The target was a cytochrome c domain-containing protein from Bacteroidota.

Target sequence: MFFGFNSAPPKVPDARQVKKSADAVRAGTKIYLDKCQICHDAQDIDMRKKSYTQMMPMLASMVDMEKLSKKEIDQVAAYVYSVSKK

Starting antibody Fv, numbered sequentially along each chain: VH: EVQLVESGGGLVQPGGSLRLSCAASGFTFSFHSMHWVRQAPGKGLEWVASIDPDDGDTSYADSVKGRFTISADTSKNTAYLQMNSLRAEDTAVYYCARGFRLSPEGEMLLYWGQGTLVTVSS VL: DIQMTQSPSSLSASVGDRVTITCRASQSISDDLAWYQQKPGKAPKLLIYSASSLFSGVPSRFSGSRSGTDFTLTISSLQPEDFATYYCQQERNGRVTFGQGTKVEIK

A model of the two together, with the target as the first chain:
Amino acid sequence: MFFGFNSAPPKVPDARQVKKSADAVRAGTKIYLDKCQICHDAQDIDMRKKSYTQMMPMLASMVDMEKLSKKEIDQVAAYVYSVSKK
Amino acid sequence: EVQLVESGGGLVQPGGSLRLSCAASGFTFSFHSMHWVRQAPGKGLEWVASIDPDDGDTSYADSVKGRFTISADTSKNTAYLQMNSLRAEDTAVYYCARGFRLSPEGEMLLYWGQGTLVTVSS
Amino acid sequence: DIQMTQSPSSLSASVGDRVTITCRASQSISDDLAWYQQKPGKAPKLLIYSASSLFSGVPSRFSGSRSGTDFTLTISSLQPEDFATYYCQQERNGRVTFGQGTKVEIK
């Protein structure tokens, strides 16, 4: 069930906002593997062929579906940014 | 759930040919690299070949290059290993595995099948 | 190709022992190193990824570390189910390399 005003757009960082530290990437890799990669939707993302900006809508859908916290979202975004097409 | 099931192993004479199949389910096949890894009796793991099913990019171990061909059929969610000019040293259990990208440069092999035995003997 | 030199080839240990296995990469692979456990007749199972990250469901007695191109798998207190063969693995440019393996046997 969605609340009609603010239920749709998850708050994923844009490419300038994404955390790029090794610690954030490492934490994000674990979250992705443990939660997102096991989830069916995570397996439908080919990050090798898309830029991070192109990945943002799919990432937003994933983090919303998995009910990730703000911290977890920032960390998963760091991983996705790190492996996406530059 | 991710499943990988190898088939096509068996007994073959030196110089013969065999085609292995790796049937995949539980993920979008074209989005992940696929790998063949073999293990000779009592020996370690030896990578054989890799493919990106989306664009068909392939890589081969030097020991099999020119004799083995990896391919993928995305409509059937299946990877293949065509093995020609087989030799006794190709005797091994052959595993297929699905990659997971750790970084822009590196992958690990996250999911593995149970393997299929190929015996090359006179 | 990047060579992965794993040592020792085998070791004998008792339950409760601390066990250390090493892999050296012939050139930098950053943290892109995985460790696998394999029991006879079974496919390898992932233990550690990204050099030091513990895979879900793997007991916390397993740990991994990196210093430059030297990677270490540690079992802090060996259990009966840990007698197996261990492999490190890396990939670059579509080419995968495993270490030679370390067989951990009961003393």

All structures were modeled, and every effect on binding is a prediction, not a measurement.

Consider heavy G26N, which tended to leave predicted binding alone. Neither glycine nor asparagine held a contact from this CDR-H1 position. Heavy T28 stopped packing against target D44, at no apparent cost.

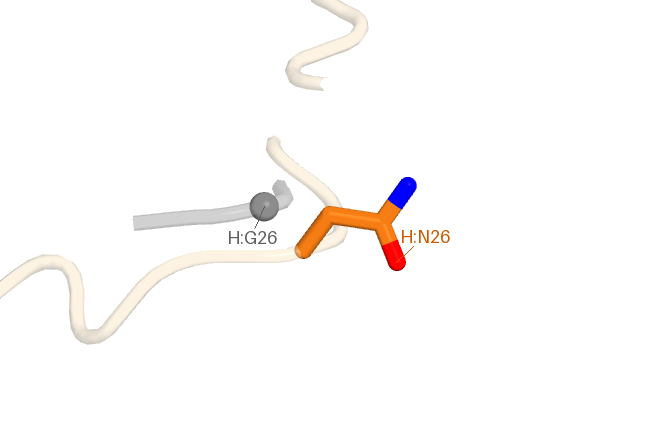
Heavy G26N, with the old side chain gray and the new one orange; target residues, blue in other close-ups, are too distant to appear. Only one of the repeated predictions is pictured each time, with dashes for its possible hydrogen bonds; a bond that most other predictions lack is treated as absent in the text.

It seemed that heavy H32F + F100R was highly unfavorable to predicted binding. Heavy H32 had only grazed target R48, but heavy F100 in CDR-H3 had rested against target T29, Y32, L33, Q37 and Y79. A charge probably suited this largely nonpolar patch poorly, although the variant had no reliable pose and neither substitution was isolated.

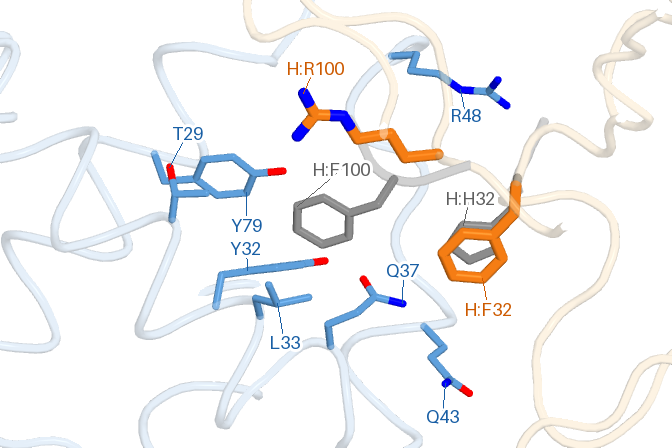
Heavy H32F + F100R laid onto the earlier pose, with target T29, Y32, L33, Q37, Q43, R48 and Y79.

Following heavy H32Y + F100L, the modeled complex was much less stable. Again the pose was uncertain. Leucine kept heavy position 100 hydrophobic, so either the patch needed the flat phenyl ring or a larger ring at heavy position 32 was disruptive, or both.

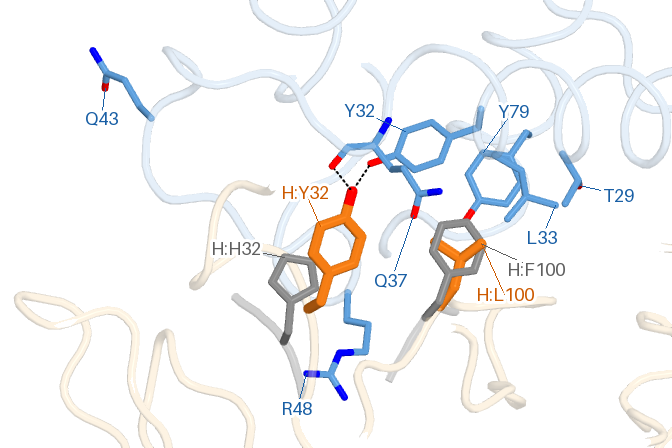
Heavy H32Y + F100L, with target Y32, L33, Q37, R48 and Y79.

Heavy R98L tended to worsen predicted binding. The CDR-H3 arginine had lightly touched target Q37, whereas leucine made no lasting contact, and the salt bridge from heavy D52 to target K49 disappeared. The arginine may have supported the surrounding loops as well as offering a polar partner.

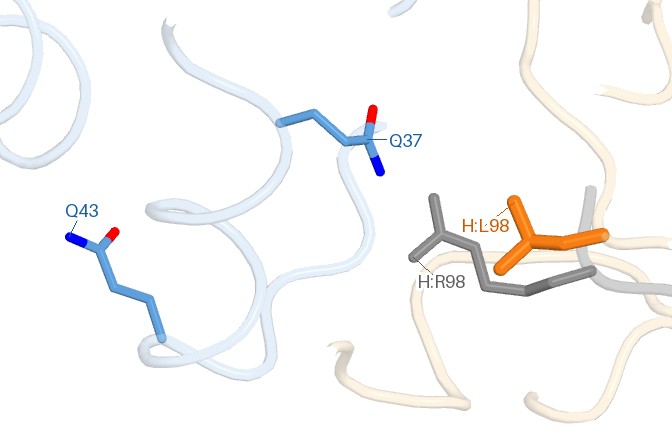
Heavy R98L, with target Q37 and Q43.

Heavy G26K + L102F appeared strongly unfavorable to predicted binding. The lysine only brushed target D41. In CDR-H3, heavy position 102 traded faint contacts with target Y79 and V83 for a backbone hydrogen bond to target T29. Meanwhile, heavy L110 left target L33, and light S50 and S52 lost their hydrogen bonds to target R26.

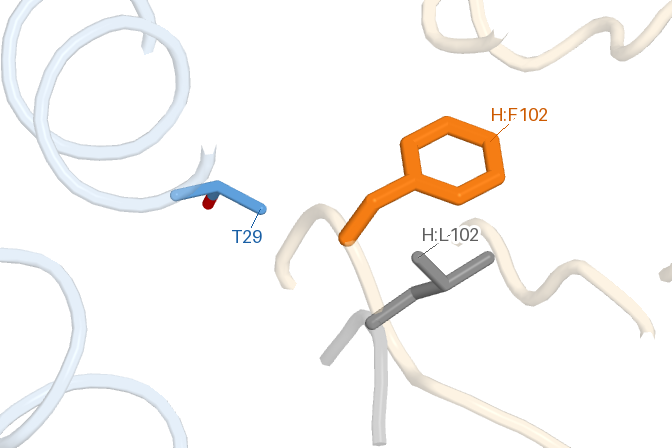
Heavy L102F, with target T29.

Following heavy R101H + light Y49F, the modeled complex was about equally stable. The CDR-H3 histidine kept the backbone hydrogen bond to target Y79 and packed on target R48 instead of V83. The framework phenylalanine still lay against target T29 and L33 and added K30, suggesting that the tyrosine hydroxyl was dispensable. A few contacts elsewhere lapsed, and the starting antibody remained the working design.

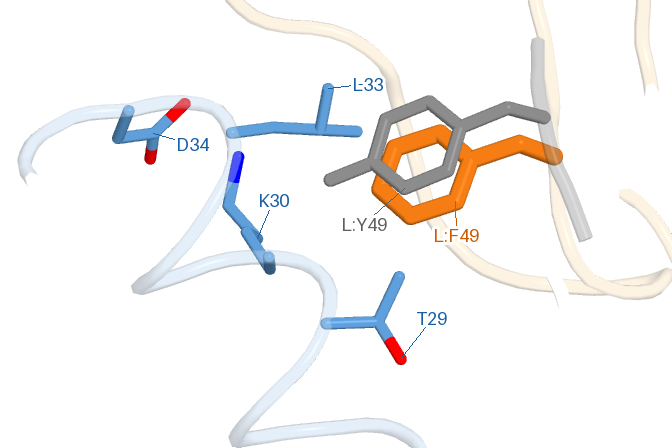
Light Y49F, with target T29, K30, L33 and D34.

Consider heavy L102F alone, which left predicted binding about where it was. The backbone hydrogen bond to target T29 returned, while heavy M108 and L110 came off target L33 and heavy T28 off target D44. The earlier large loss therefore seemed to come from heavy G26K or from the pairing.

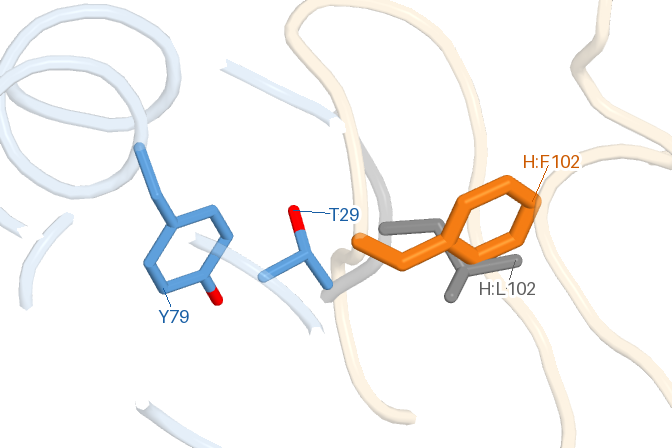
Heavy L102F, with target T29 and Y79.

It seemed that heavy H32A was inconsequential for predicted binding. The faint contact with target R48 vanished. Elsewhere, gains that included a hydrogen bond from light S56 to target D34 came with losses that included two to target R26. The histidine appeared unnecessary, though this did not show that larger rings would fit.

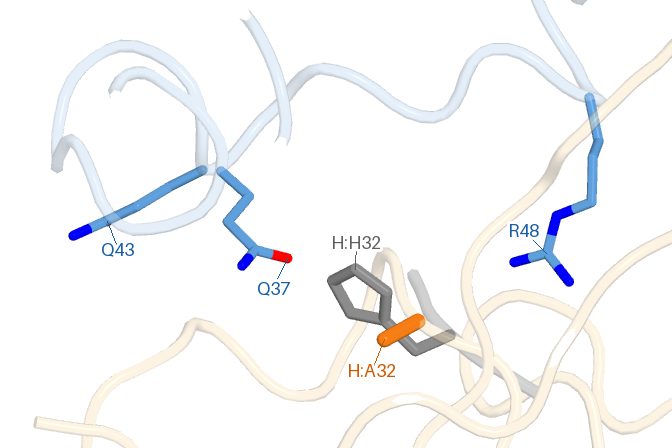
Heavy H32A, with target Q37, Q43 and R48.

Following heavy G26L, the modeled complex was as stable as before. Like glycine and asparagine, leucine found no steady partner, so a hydrophobic group had nothing evident to cover here.

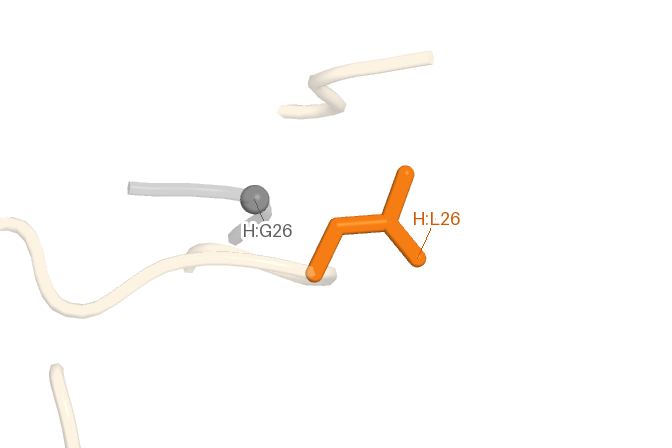
Heavy G26L, with no target residue near enough to draw.

Heavy F31N + light S56N tended to improve predicted binding. In CDR-H1, asparagine preserved the phenylalanine's packing on target D44, I45 and D46 and its backbone hydrogen bond to target R48, and added a hydrogen bond to the backbone of target D44. An amide plausibly suited this acidic loop better than a nonpolar ring. Light position 56 in CDR-L2 only skimmed target D34 before and after, and heavy L110 lost its packing on target L33. Neither substitution was tested alone, and both entered the working design.

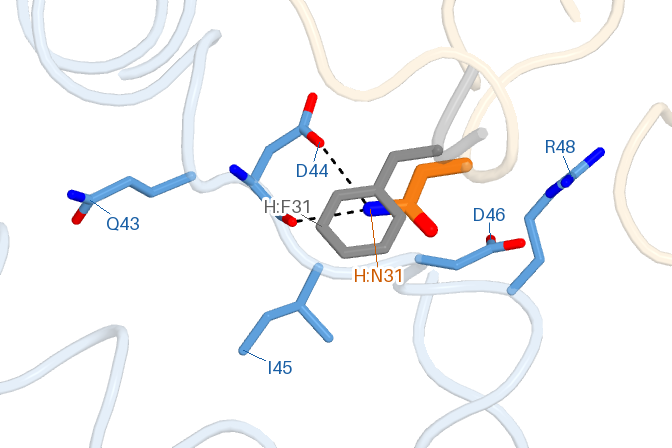
Heavy F31N, with target Q43, D44, I45, D46 and R48.

Heavy P104R, placed in the working design, appeared favorable to predicted binding. The CDR-H3 proline had packed only on target S82. Arginine lay along target S82, V83 and K86 and hydrogen-bonded to the backbone of target Y81 and S84. Carbonyls left free at the end of a helix are good partners for a guanidinium group, which probably explained the gain. The substitution was carried forward.

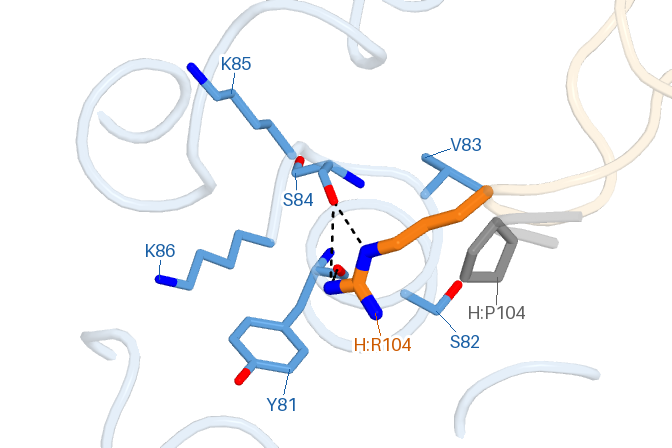
Heavy P104R, with target residues Y81 through K86.

Following heavy D54L + L102M, the modeled complex was less stable. In CDR-H2, heavy D54 had formed a salt bridge with target K49 despite lying near the like-charged target D46, and leucine could only pack against that lysine. The methionine exchanged a slight touch on target V83 for a backbone hydrogen bond to target T29. Since phenylalanine had been tolerated there, the lost charge pair was the likelier cause.

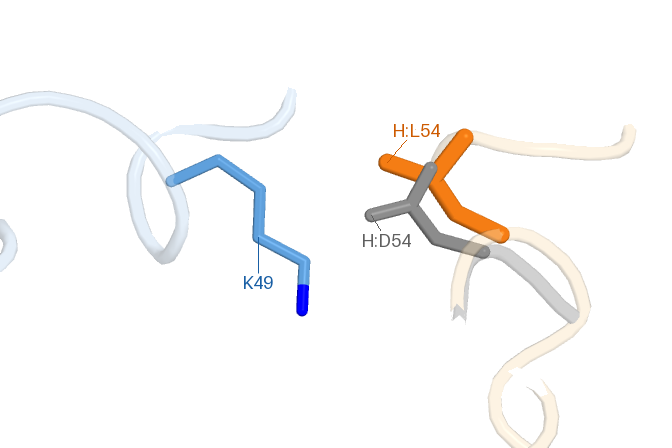
Heavy D54L, with target K49 and the old binder laid onto the new pose.

Consider heavy L110Y, which tended to worsen predicted binding sharply. The leucine had packed on target L33 in the working design, whereas tyrosine held no contact, and heavy R104 stopped packing on target S82 and V83. Other variants had lost the leucine contact without penalty, so the bulkier ring may have disturbed CDR-H3 itself.

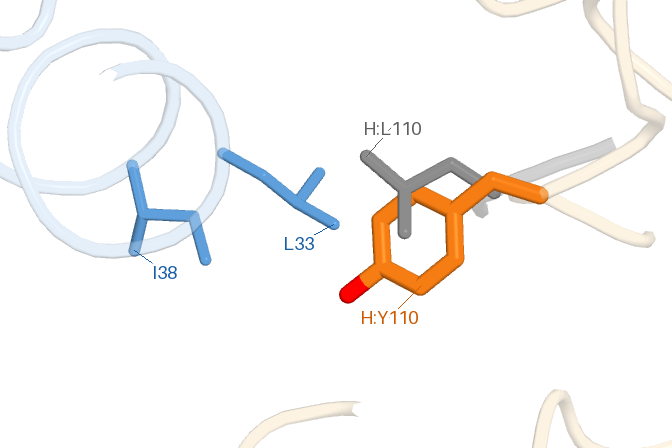
Heavy L110Y, with target L33 and I38.

It seemed that heavy F100S + R104W was very unfavorable to predicted binding. No dependable pose emerged. Serine was presumably too small to cover target T29, Y32, L33 and Y79, and tryptophan could hardly reproduce arginine's hydrogen bonds at the helix end. Their shares of the loss could not be separated.

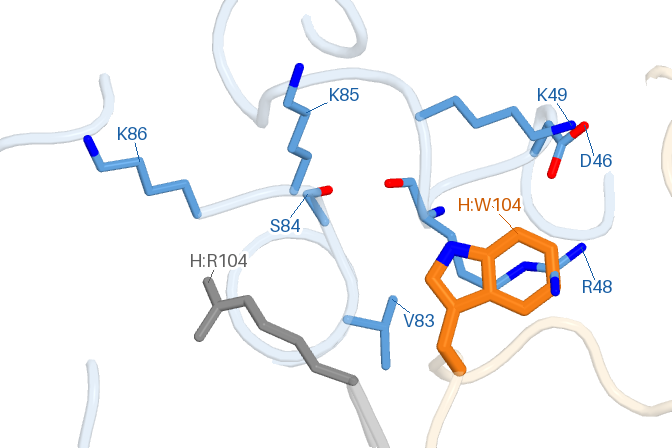
Heavy R104W laid onto the earlier pose, with target D46, R48, K49 and V83 through K86.

Following heavy F100W + light S53T, the modeled complex was far less stable. Tryptophan stayed on target Y32 and L33 but lost T29, and hydrogen-bonded to target Y79 instead of packing on it. In CDR-L2, light position 53 went from grazing target R26 to packing on target K30. The larger ring may have fitted poorly, though the threonine could also have contributed.

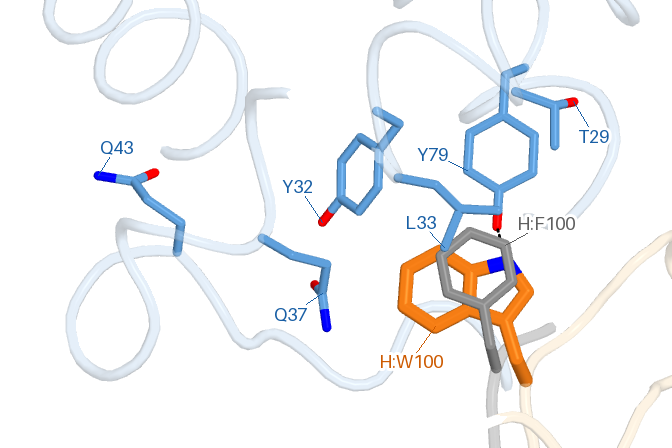
Heavy F100W, with target T29, Y32, L33, Q37, Q43 and Y79.

Heavy R101P tended to improve predicted binding. Proline kept the packing on target R48 and V83 and the backbone hydrogen bond to target Y79, while removing a positive charge beside target R48. Histidine had brought no gain in an earlier paired variant, so proline's stiffening of the loop may have mattered along with the relief of repulsion. It joined the working design.

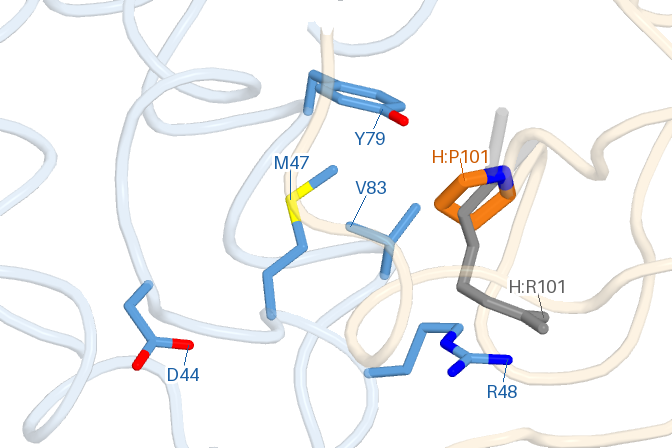
Heavy R101P, with target D44, M47, R48, Y79 and V83.

Heavy Y111Q appeared highly unfavorable to predicted binding. The CDR-H3 tyrosine had hydrogen-bonded to target Q37, and the shorter, more flexible glutamine made no stable contact. A backbone hydrogen bond gained between light L54 and target K30 did not compensate. The ring probably positioned the hydroxyl and may also have braced the loop.

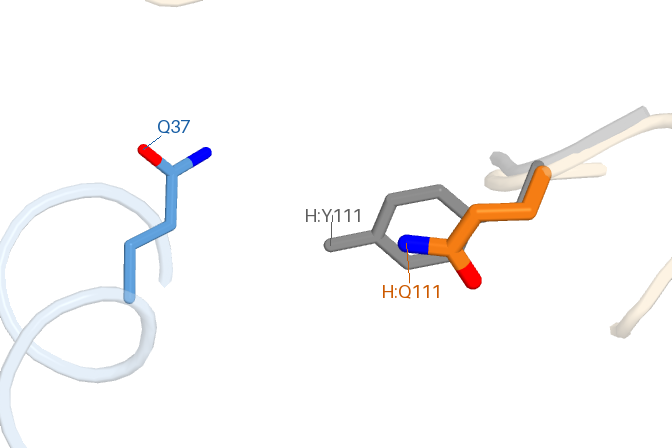
Heavy Y111Q, with target Q37.

Following heavy S30N, the modeled complex was about equally stable. The CDR-H1 serine had only skirted target D44 and D46, and asparagine held no contact, so little seemed to be at stake. The working design stayed unchanged.

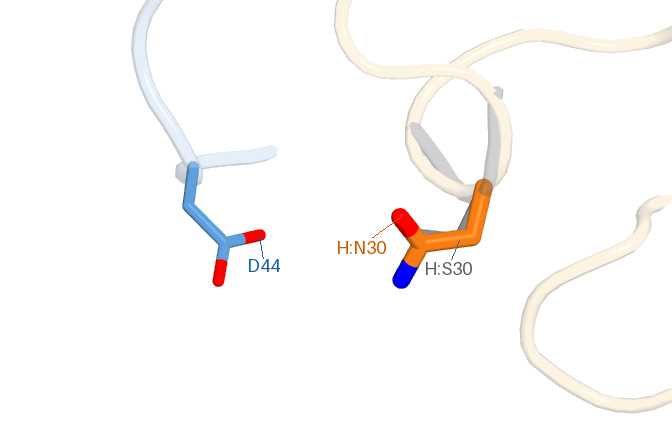
Heavy S30N, with target D44.

The best design carried heavy F31N + R101P + P104R and light S56N. It was predicted to bind far better than the starting antibody, with a confidently modeled interface.

Final sequences: VH: EVQLVESGGGLVQPGGSLRLSCAASGFTFSNHSMHWVRQAPGKGLEWVASIDPDDGDTSYADSVKGRFTISADTSKNTAYLQMNSLRAEDTAVYYCARGFPLSREGEMLLYWGQGTLVTVSS VL: DIQMTQSPSSLSASVGDRVTITCRASQSISDDLAWYQQKPGKAPKLLIYSASSLFNGVPSRFSGSRSGTDFTLTISSLQPEDFATYYCQQERNGRVTFGQGTKVEIK

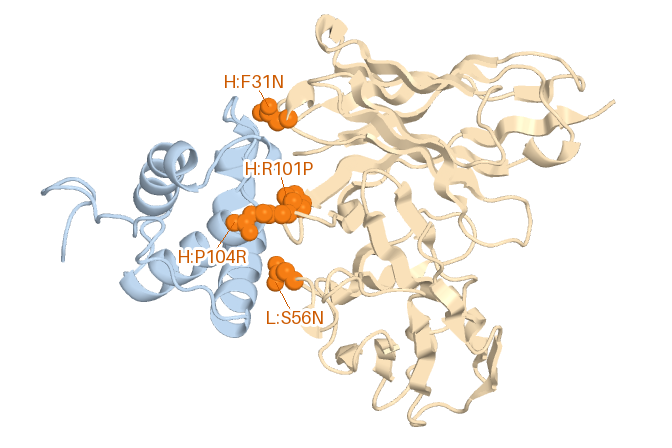
The final complex, with the target pale blue, the binder pale orange and the side chains that differ from the start as orange spheres.

Overall, the predictions favored a hydrophobic center ringed by matched polar groups. Heavy F100 covered target Y32, L33, Q37 and Y79, with heavy M108 and light Y49 also on target L33. Every variant that replaced heavy F100 fared far worse, although each carried a second substitution. Beside this center, target Q37 took hydrogen bonds from heavy Y111 and R98, and the latter also paired with target D41.

Around the edge, the models favored hydrogen-bond donors facing the target's backbone: heavy T28 and N31 along target D41 to I45, and heavy R104 at target Y81 and S84, even with target K86 close by. Target R48 and K49 were best met by acidic side chains, at heavy D52, D54, D55 and E107, and by an uncharged proline at heavy position 101.

The predictions argued against removing those acids, shortening heavy R98 or Y111, and enlarging heavy L110 to tyrosine. The substitutions tried at heavy positions 26, 30, 32 and 102 offered no predicted gain, and lysine at 26 and larger rings at 32 remained suspect.